Mutating a minibinder against dynein light chain

A histidine, set in a strand alongside a tyrosine, a valine and a threonine, is the most distinctive residue of the site considered here on dynein light chain, a small hub protein with many partners.

The target sequence is: MSDQKPVLKASDISPELRDDVYTMTAAALREFTLEREIAASLKHQLDTKYGNTWHVIVGKNFGSYVTHEKGHFIYFYVGPLAFLVFKTL

The starting binder, a 69-residue miniprotein, is: SAVEQALRLADEMGLRPIPGRPLDRESLERAKREDTEVEAQRNGTRYAIKLYPIDGSTLISIARIPPNQ

Predicted complex (target, then binder):
């Protein structure tokens, strides 16, 4: 059984929220294989628990810039997939 | 460059320097090098600009700082 631990690359996030994002990401990866479906699952879980509005981008290679609420931004890898996760008002 | 892109994005957002805290190429280059933030403002709302090196690229983050921080 493969152990796909998150690898943090960039963040502005509390440890508690980070750990929750990691748990929700693992749940999304267990249920879905398509990047768009993984992203939608993670966004809906975050919107449900923490309120709107979260944005999630899942992919292997992308450039980006984002504006986000302070304390609500994380960029990490699980295996070959990059996850860009942030909240706006 | 990522610093030039960050300056262009800040300008497009209407971000202005906080008095006594420059928002320019040199301050952003230093912040990128030192893994720190450059603060800016627009209409009383504060923002923190940070550049993250990511595998040969740079991610530009502009964080809205809520009041009282």
């Amino acid at each position: 059984m493969s152990d796909q631990k998150p690898v943090l690359k960039a963040s502005d996030i509390s440890p508690e929220l980070r750990d929750d994002v990691y748990t929700m990401t693992a749940a999304a990866l267990r249920e879905f294989t398509l990047e768009r479906e993984i992203a939608a699952s993670l966004k809906h879980q975050l919107d449900t628990k923490y309120g709107n509005t979260w944005h999630v981008i899942v992919g292997k290679n992308f450039g980006s810039y984002v504006t986000h609420e302070k304390g609500h931004f994380i960029y990490f890898y699980v295996g070959p997939l990059a996850f860009l996760v942030f909240k706006t008002l | 460059s990522a610093v030039e892109q960050a300056l262009r994005l800040a300008d497009e957002m209407g971000l202005r320097p906080i008095p006594g805290r420059p928002l320019d190429r040199e301050s952003l280059e230093r912040a990128k090098r030192e893994d720190t933030e450059v603060e800016a403002q627009r209409n009383g709302t504060r923002y923190a600009i940070k550049l993250y090196p990511i595998d040969g690229s740079t991610l530009i983050s502009i964080a809205r700082i809520p009041p009282n921080q």

The histidine is the target's H68, in a strand running from Y65 to E69 and flanked by loop residues G63, S64 and K70. The target's strand residues K9 to D12, F73, Y75 and Y77, together with L89 in a loop, complete the site. All structures and outcomes below are computed predictions, untested by experiment. Every mutation is in the binder, and each mutant is built on, and compared with, the best design so far. At first that is the starting binder, which the model cannot place reliably on the target.

1. The A63V mutant, modelled with the target, appears to be a weaker binder. The mutation replaces a methyl group in the binder's third strand with a branched side chain. Valine generally suits strands, but neither version has a dependable pose, so no contact explains the decline. A63 stays.

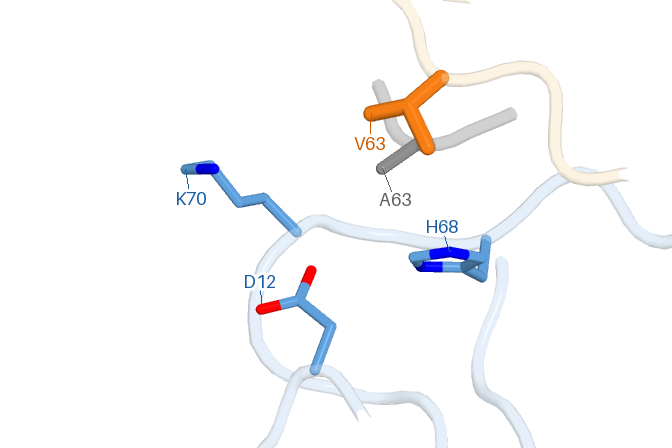
Close-up of A63V with target residues D12, H68 and K70, showing the old side chain in gray, the new one in orange and the target's residues in blue. Each close-up shows one of several predicted models, with close polar atoms joined by dashes; a bond that most other predictions lack is treated as absent in the text.

2. I62R is predicted to make the binder looser. One position earlier in the same strand, a compact hydrophobic residue gives way to a long, positively charged one. Arginine is costly to bury without a partner, but with the complex uncertain before and after, that is only a possible cause. The mutation is dropped.

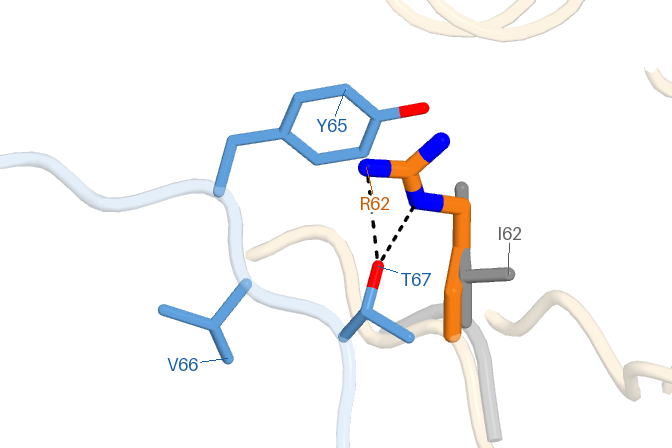
Close-up of I62R with target residues Y65, V66 and T67.

3. With L9Y, predicted affinity for the target is about unchanged. The mutation puts an aromatic ring and a hydroxyl group in place of a leucine in the binder's first helix. The binder still finds no well-defined position on the target, and the starting sequence remains the best design so far.

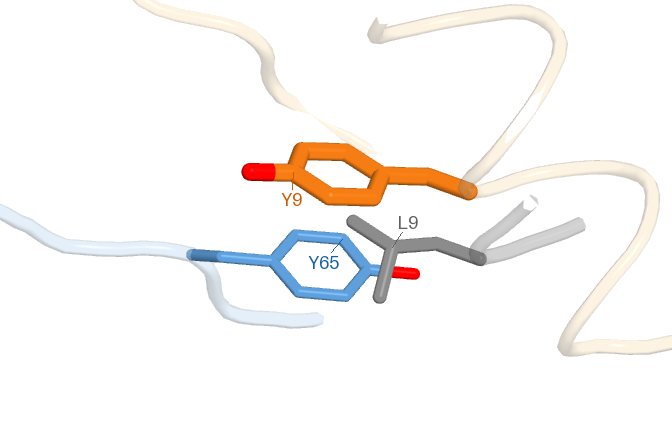
Close-up of L9Y with target residue Y65.

4. Engineered together into the starting binder, S61V+R64E loosens binding in the model. Both positions lie in the third strand: one trades a small polar side chain for a branched hydrophobic one, and the other reverses its charge. No reliable pose emerges, and the loss cannot be assigned to either mutation alone. Neither is kept.

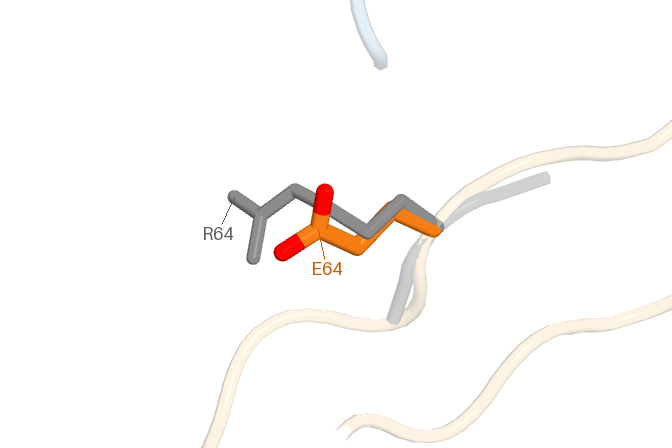
Close-up of R64E, with the old binder laid onto the new pose and no target residue near enough to draw.

5. L9F is probably indistinguishable from the best design so far in predicted binding. Phenylalanine offers the ring of tyrosine without its hydroxyl, and the pose again stays unresolved. Neither aromatic residue improves on leucine at this helix position in the starting binder, so L9 is retained.

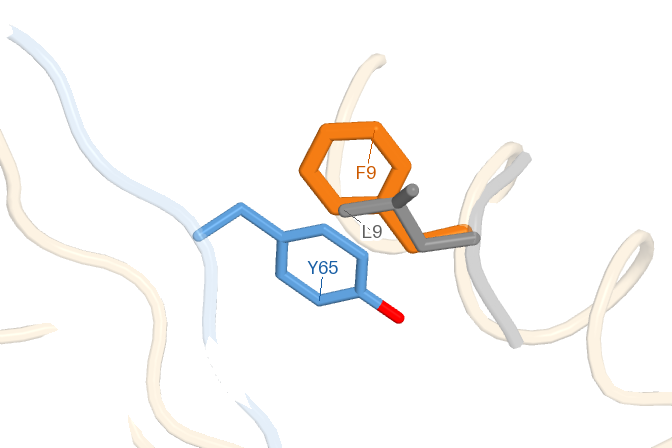
Close-up of L9F with target residue Y65.

6. For E12R+K32Y, the computed change in binding is an increase. The first mutation reverses a charge in the binder's first helix, and the second replaces a lysine with an aromatic residue in the second helix. The model now places the binder with confidence, yet neither new side chain makes a lasting contact with the target. The benefit may be indirect, through the binder's fold or charge distribution, and cannot be divided between the mutations. The double mutant becomes the best design so far.

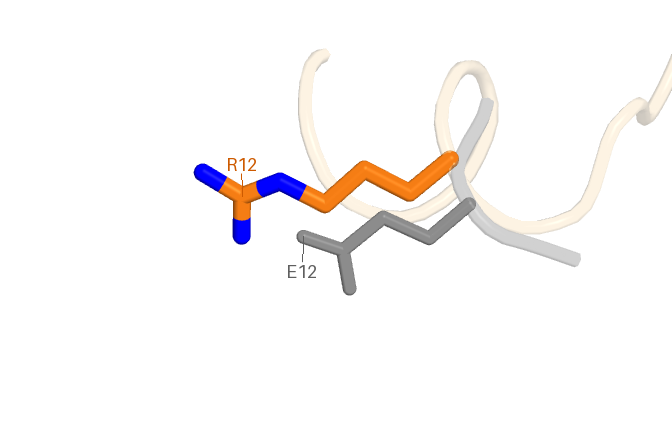
Close-up of E12R, with no target residue near enough to draw.

7. Modelled against the target, the I60W mutant looks like a weaker binder. Before the mutation, I60 in the binder's third strand forms a backbone hydrogen bond with the target's V66, the kind of bond that joins strands into a sheet. With tryptophan, the pose becomes unreliable. The large ring system may not fit where the backbones must approach closely, and isoleucine's strong preference for strands is also lost. I60 stays.

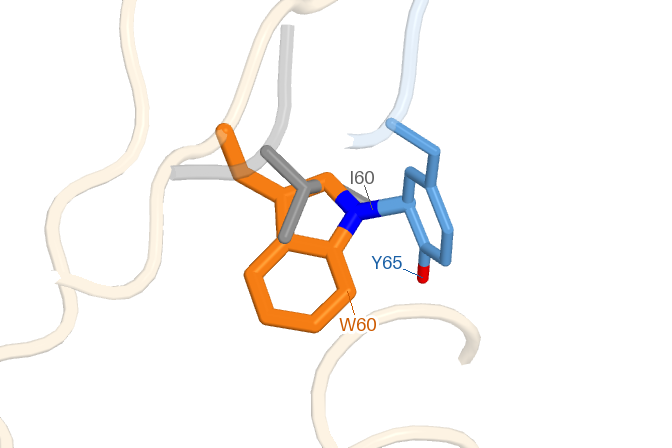
Close-up of I60W with target residue Y65.

8. E37Y+I54P likely loosens binding, according to the model. The binder's E37, in a loop, forms a salt bridge with the target's K70, while I54, in the second strand, rests against the target's K9 and Y75. The mutant has no dependable pose. Tyrosine cannot supply the negative charge, and proline lacks a backbone NH and tends to disrupt strands, so either mutation could be responsible. Both are discarded.

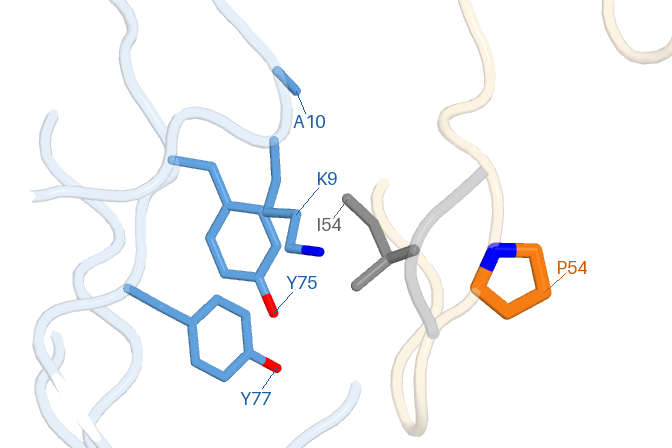
Close-up of I54P with target residues K9, A10, Y75 and Y77.

9. With I54E, predicted affinity falls. The isoleucine's packing against the target's K9 and Y75 gives way to an uncertain complex. A glutamate might seem a natural partner for that lysine, but the stem of a lysine and the ring of a tyrosine both offer nonpolar surface. The result suggests that covering this surface matters more than offering an opposite charge. I54 is retained.

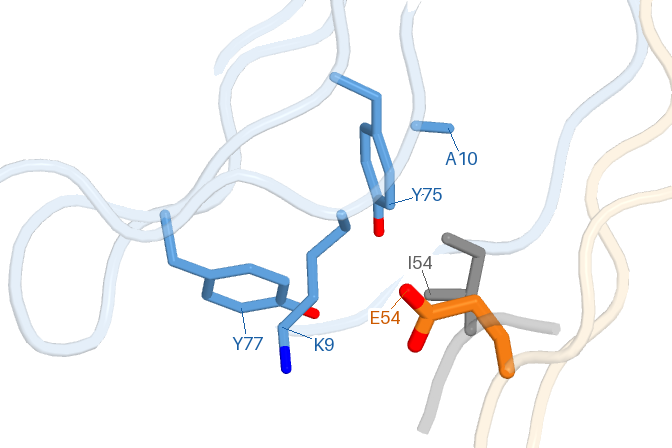
Close-up of I54E with target residues K9, A10, Y75 and Y77.

10. Introduced into the best design so far, S61G is predicted to tighten binding greatly. The serine, in the binder's third strand, forms a hydrogen bond to the target's H68, whereas the glycine only grazes the target's V66. Meanwhile the binder's neighboring I60 gains a backbone hydrogen bond with the target's S64. Removing the side chain seems to let the strands pair more fully, which would more than repay the lost bond to the histidine. S61G is carried forward.

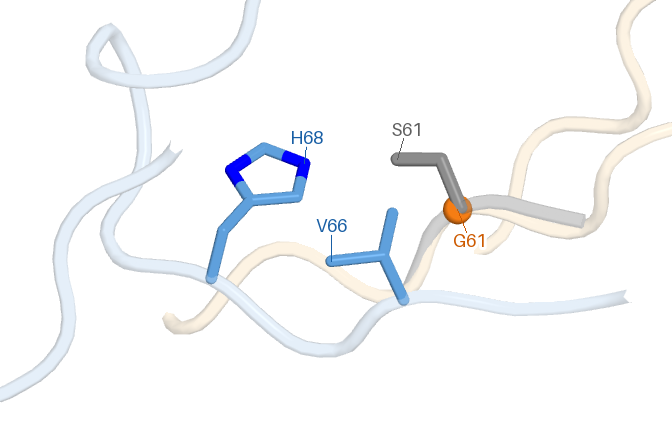
Close-up of S61G with target residues V66 and H68.

11. A48S is probably looser than the best design so far, as modelled. The alanine, in the binder's second strand, has no persistent contact with the target, and the serine just brushes the target's K70. So light a contact does not explain the loss, although the added hydroxyl might disturb the binder's own packing. A48 stays.

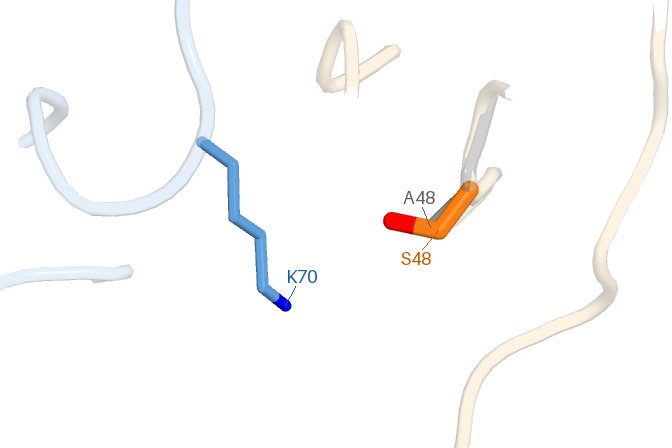
Close-up of A48S with target residue K70.

12. For Q5E, the computed change in binding is a large decrease. Glutamine in the binder's first helix makes marginal contact with the target's S64, and glutamate loses it. Elsewhere, the binder's E37 now lies close to the target's D12, bringing like charges together. Because the mutation adds a negative charge with little change in shape, an electrostatic penalty or a shifted pose is a plausible cause. Q5 is retained.

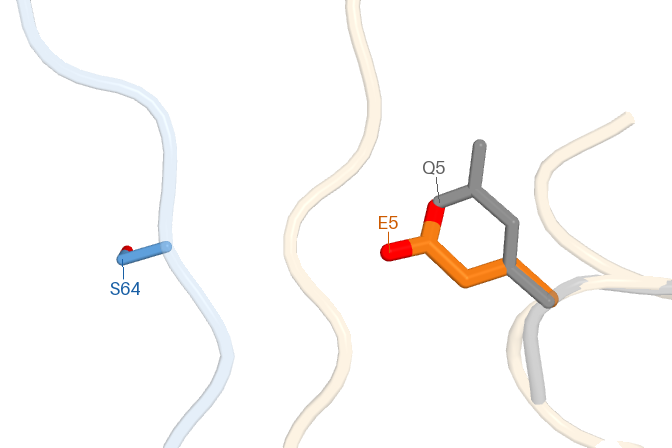
Close-up of Q5E with target residue S64.

13. In the modelled complex, the R64L mutant appears to be a much weaker binder. R64, in the binder's third strand, does several jobs: its backbone hydrogen-bonds with the target's H68 and K70, it packs against the target's E69 and L89, and its charged tip forms a salt bridge with that same E69. With leucine, the binder can no longer be placed reliably. Leucine keeps some nonpolar bulk but lacks the reach and positive charge, which suggests that these help anchor the strand. The decline with S61V+R64E fits this reading without proving it. R64 stays.

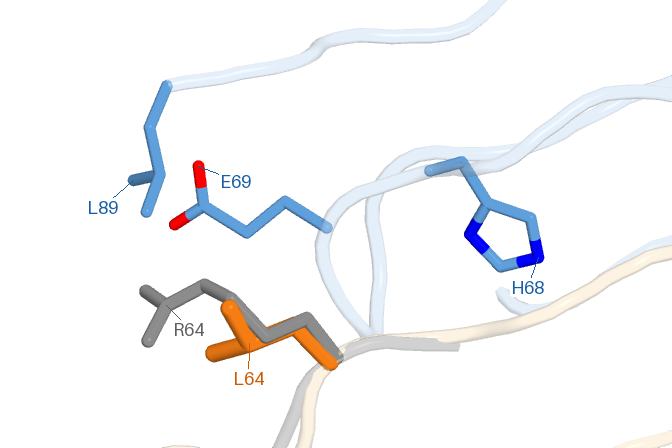
Close-up of R64L with target residues H68, E69 and L89.

14. G61A is expected to make the binder looser. Where glycine only skims the target's V66, the new methyl group packs against the target's F73, and the binder's I54 gains contact with the target's K9. However, the backbone hydrogen bond between the binder's I60 and the target's S64 disappears. That bond is absent with both serine and alanine at position 61, so even a small side chain seems to hinder strand pairing, and the extra packing does not compensate. Glycine is kept.

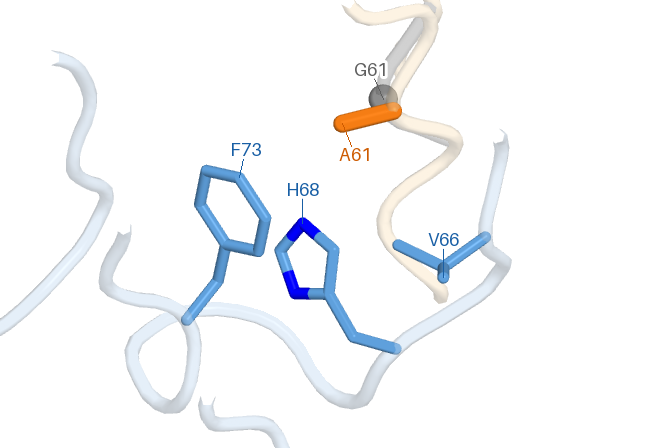
Close-up of G61A with target residues V66, H68 and F73.

15. With L51F, predicted affinity rises sharply. Neither leucine nor phenylalanine at this position in the binder's second strand holds a steady contact with the target. The new contacts come from the binder's L59, in the third strand, which now packs against the target's S64 and V66. The larger ring may adjust the binder's internal packing so that this strand sits more snugly on the target. L51F joins the best design so far.

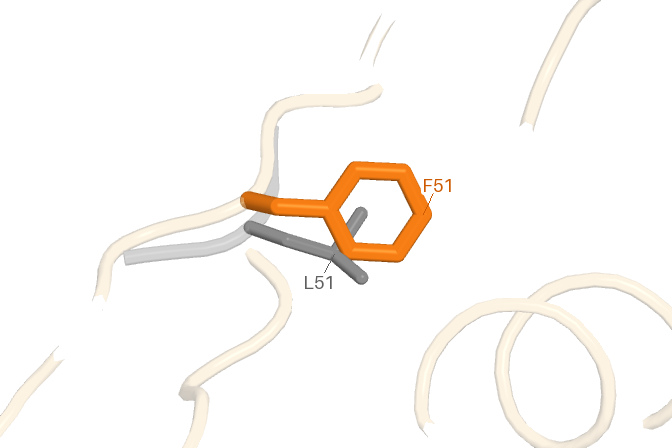
Close-up of L51F, with no target residue near enough to draw.

16. Built into the best design so far, I54F+I60F greatly loosens predicted binding. Beforehand, the binder's I54 packs against the target's A10 and Y75, while I60 lies against the target's Y65 and forms backbone hydrogen bonds with its S64 and V66. With both phenylalanines, no trustworthy pose remains. The effects cannot be separated, but together with I60W and I54E the result suggests that these positions suit compact, branched hydrophobic side chains. Both isoleucines are retained.

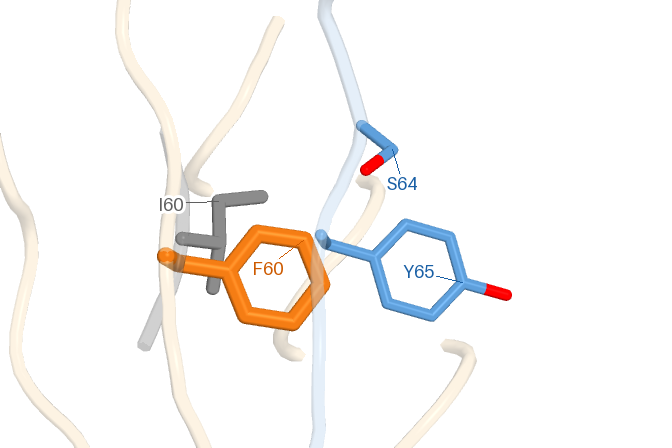
Close-up of I60F with target residues S64 and Y65.

The best design overall carries E12R+K32Y+L51F+S61G. It has a confidently modelled interface and is predicted to bind far better than the starting binder.

Its sequence is: SAVEQALRLADRMGLRPIPGRPLDRESLERAYREDTEVEAQRNGTRYAIKFYPIDGSTLIGIARIPPNQ

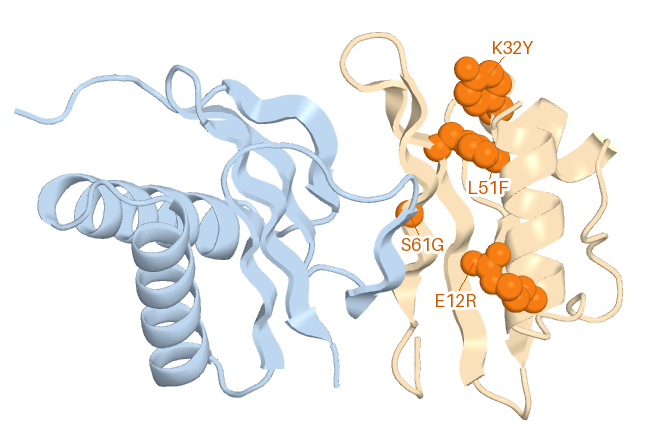
The whole final complex, with the target in pale blue, the binder in pale orange and the side chains that differ from the start as orange spheres.

For this target, the predictions favor a binder strand that pairs backbone to backbone with the stretch from S64 to K70. The binder's I60, I62 and R64 supply those hydrogen bonds. Position 61 does best as glycine, apparently leaving room for the pairing, and position 64 as arginine, whose long, positive side chain meets the target's E69.

Around this strand, the models favor close nonpolar packing. The binder's L9 and I60 lie against the target's Y65, L59 against S64, Y65, V66 and F73, and A63 against K70. From the second strand, the binder's Y52 covers the target's A10 and F73, and I54 covers A10 and Y75. Acidic loop residues complete the interface: the binder's E37 pairs with the target's K70, and D55 pairs with K9 and hydrogen-bonds to Y77. Y52, D55 and L59 are never mutated, so their importance is inferred from contacts alone.

Away from the interface, the predictions favor F51 and the combination of R12 and Y32, which seem to act indirectly. They argue against a side chain at binder position 61, a bulky aromatic at 60, loss of the arginine at 64, serine at 48 and glutamate at 5 or 54. On the less certain evidence of the starting binder, arginine at 62 and valine at 63 are also best avoided.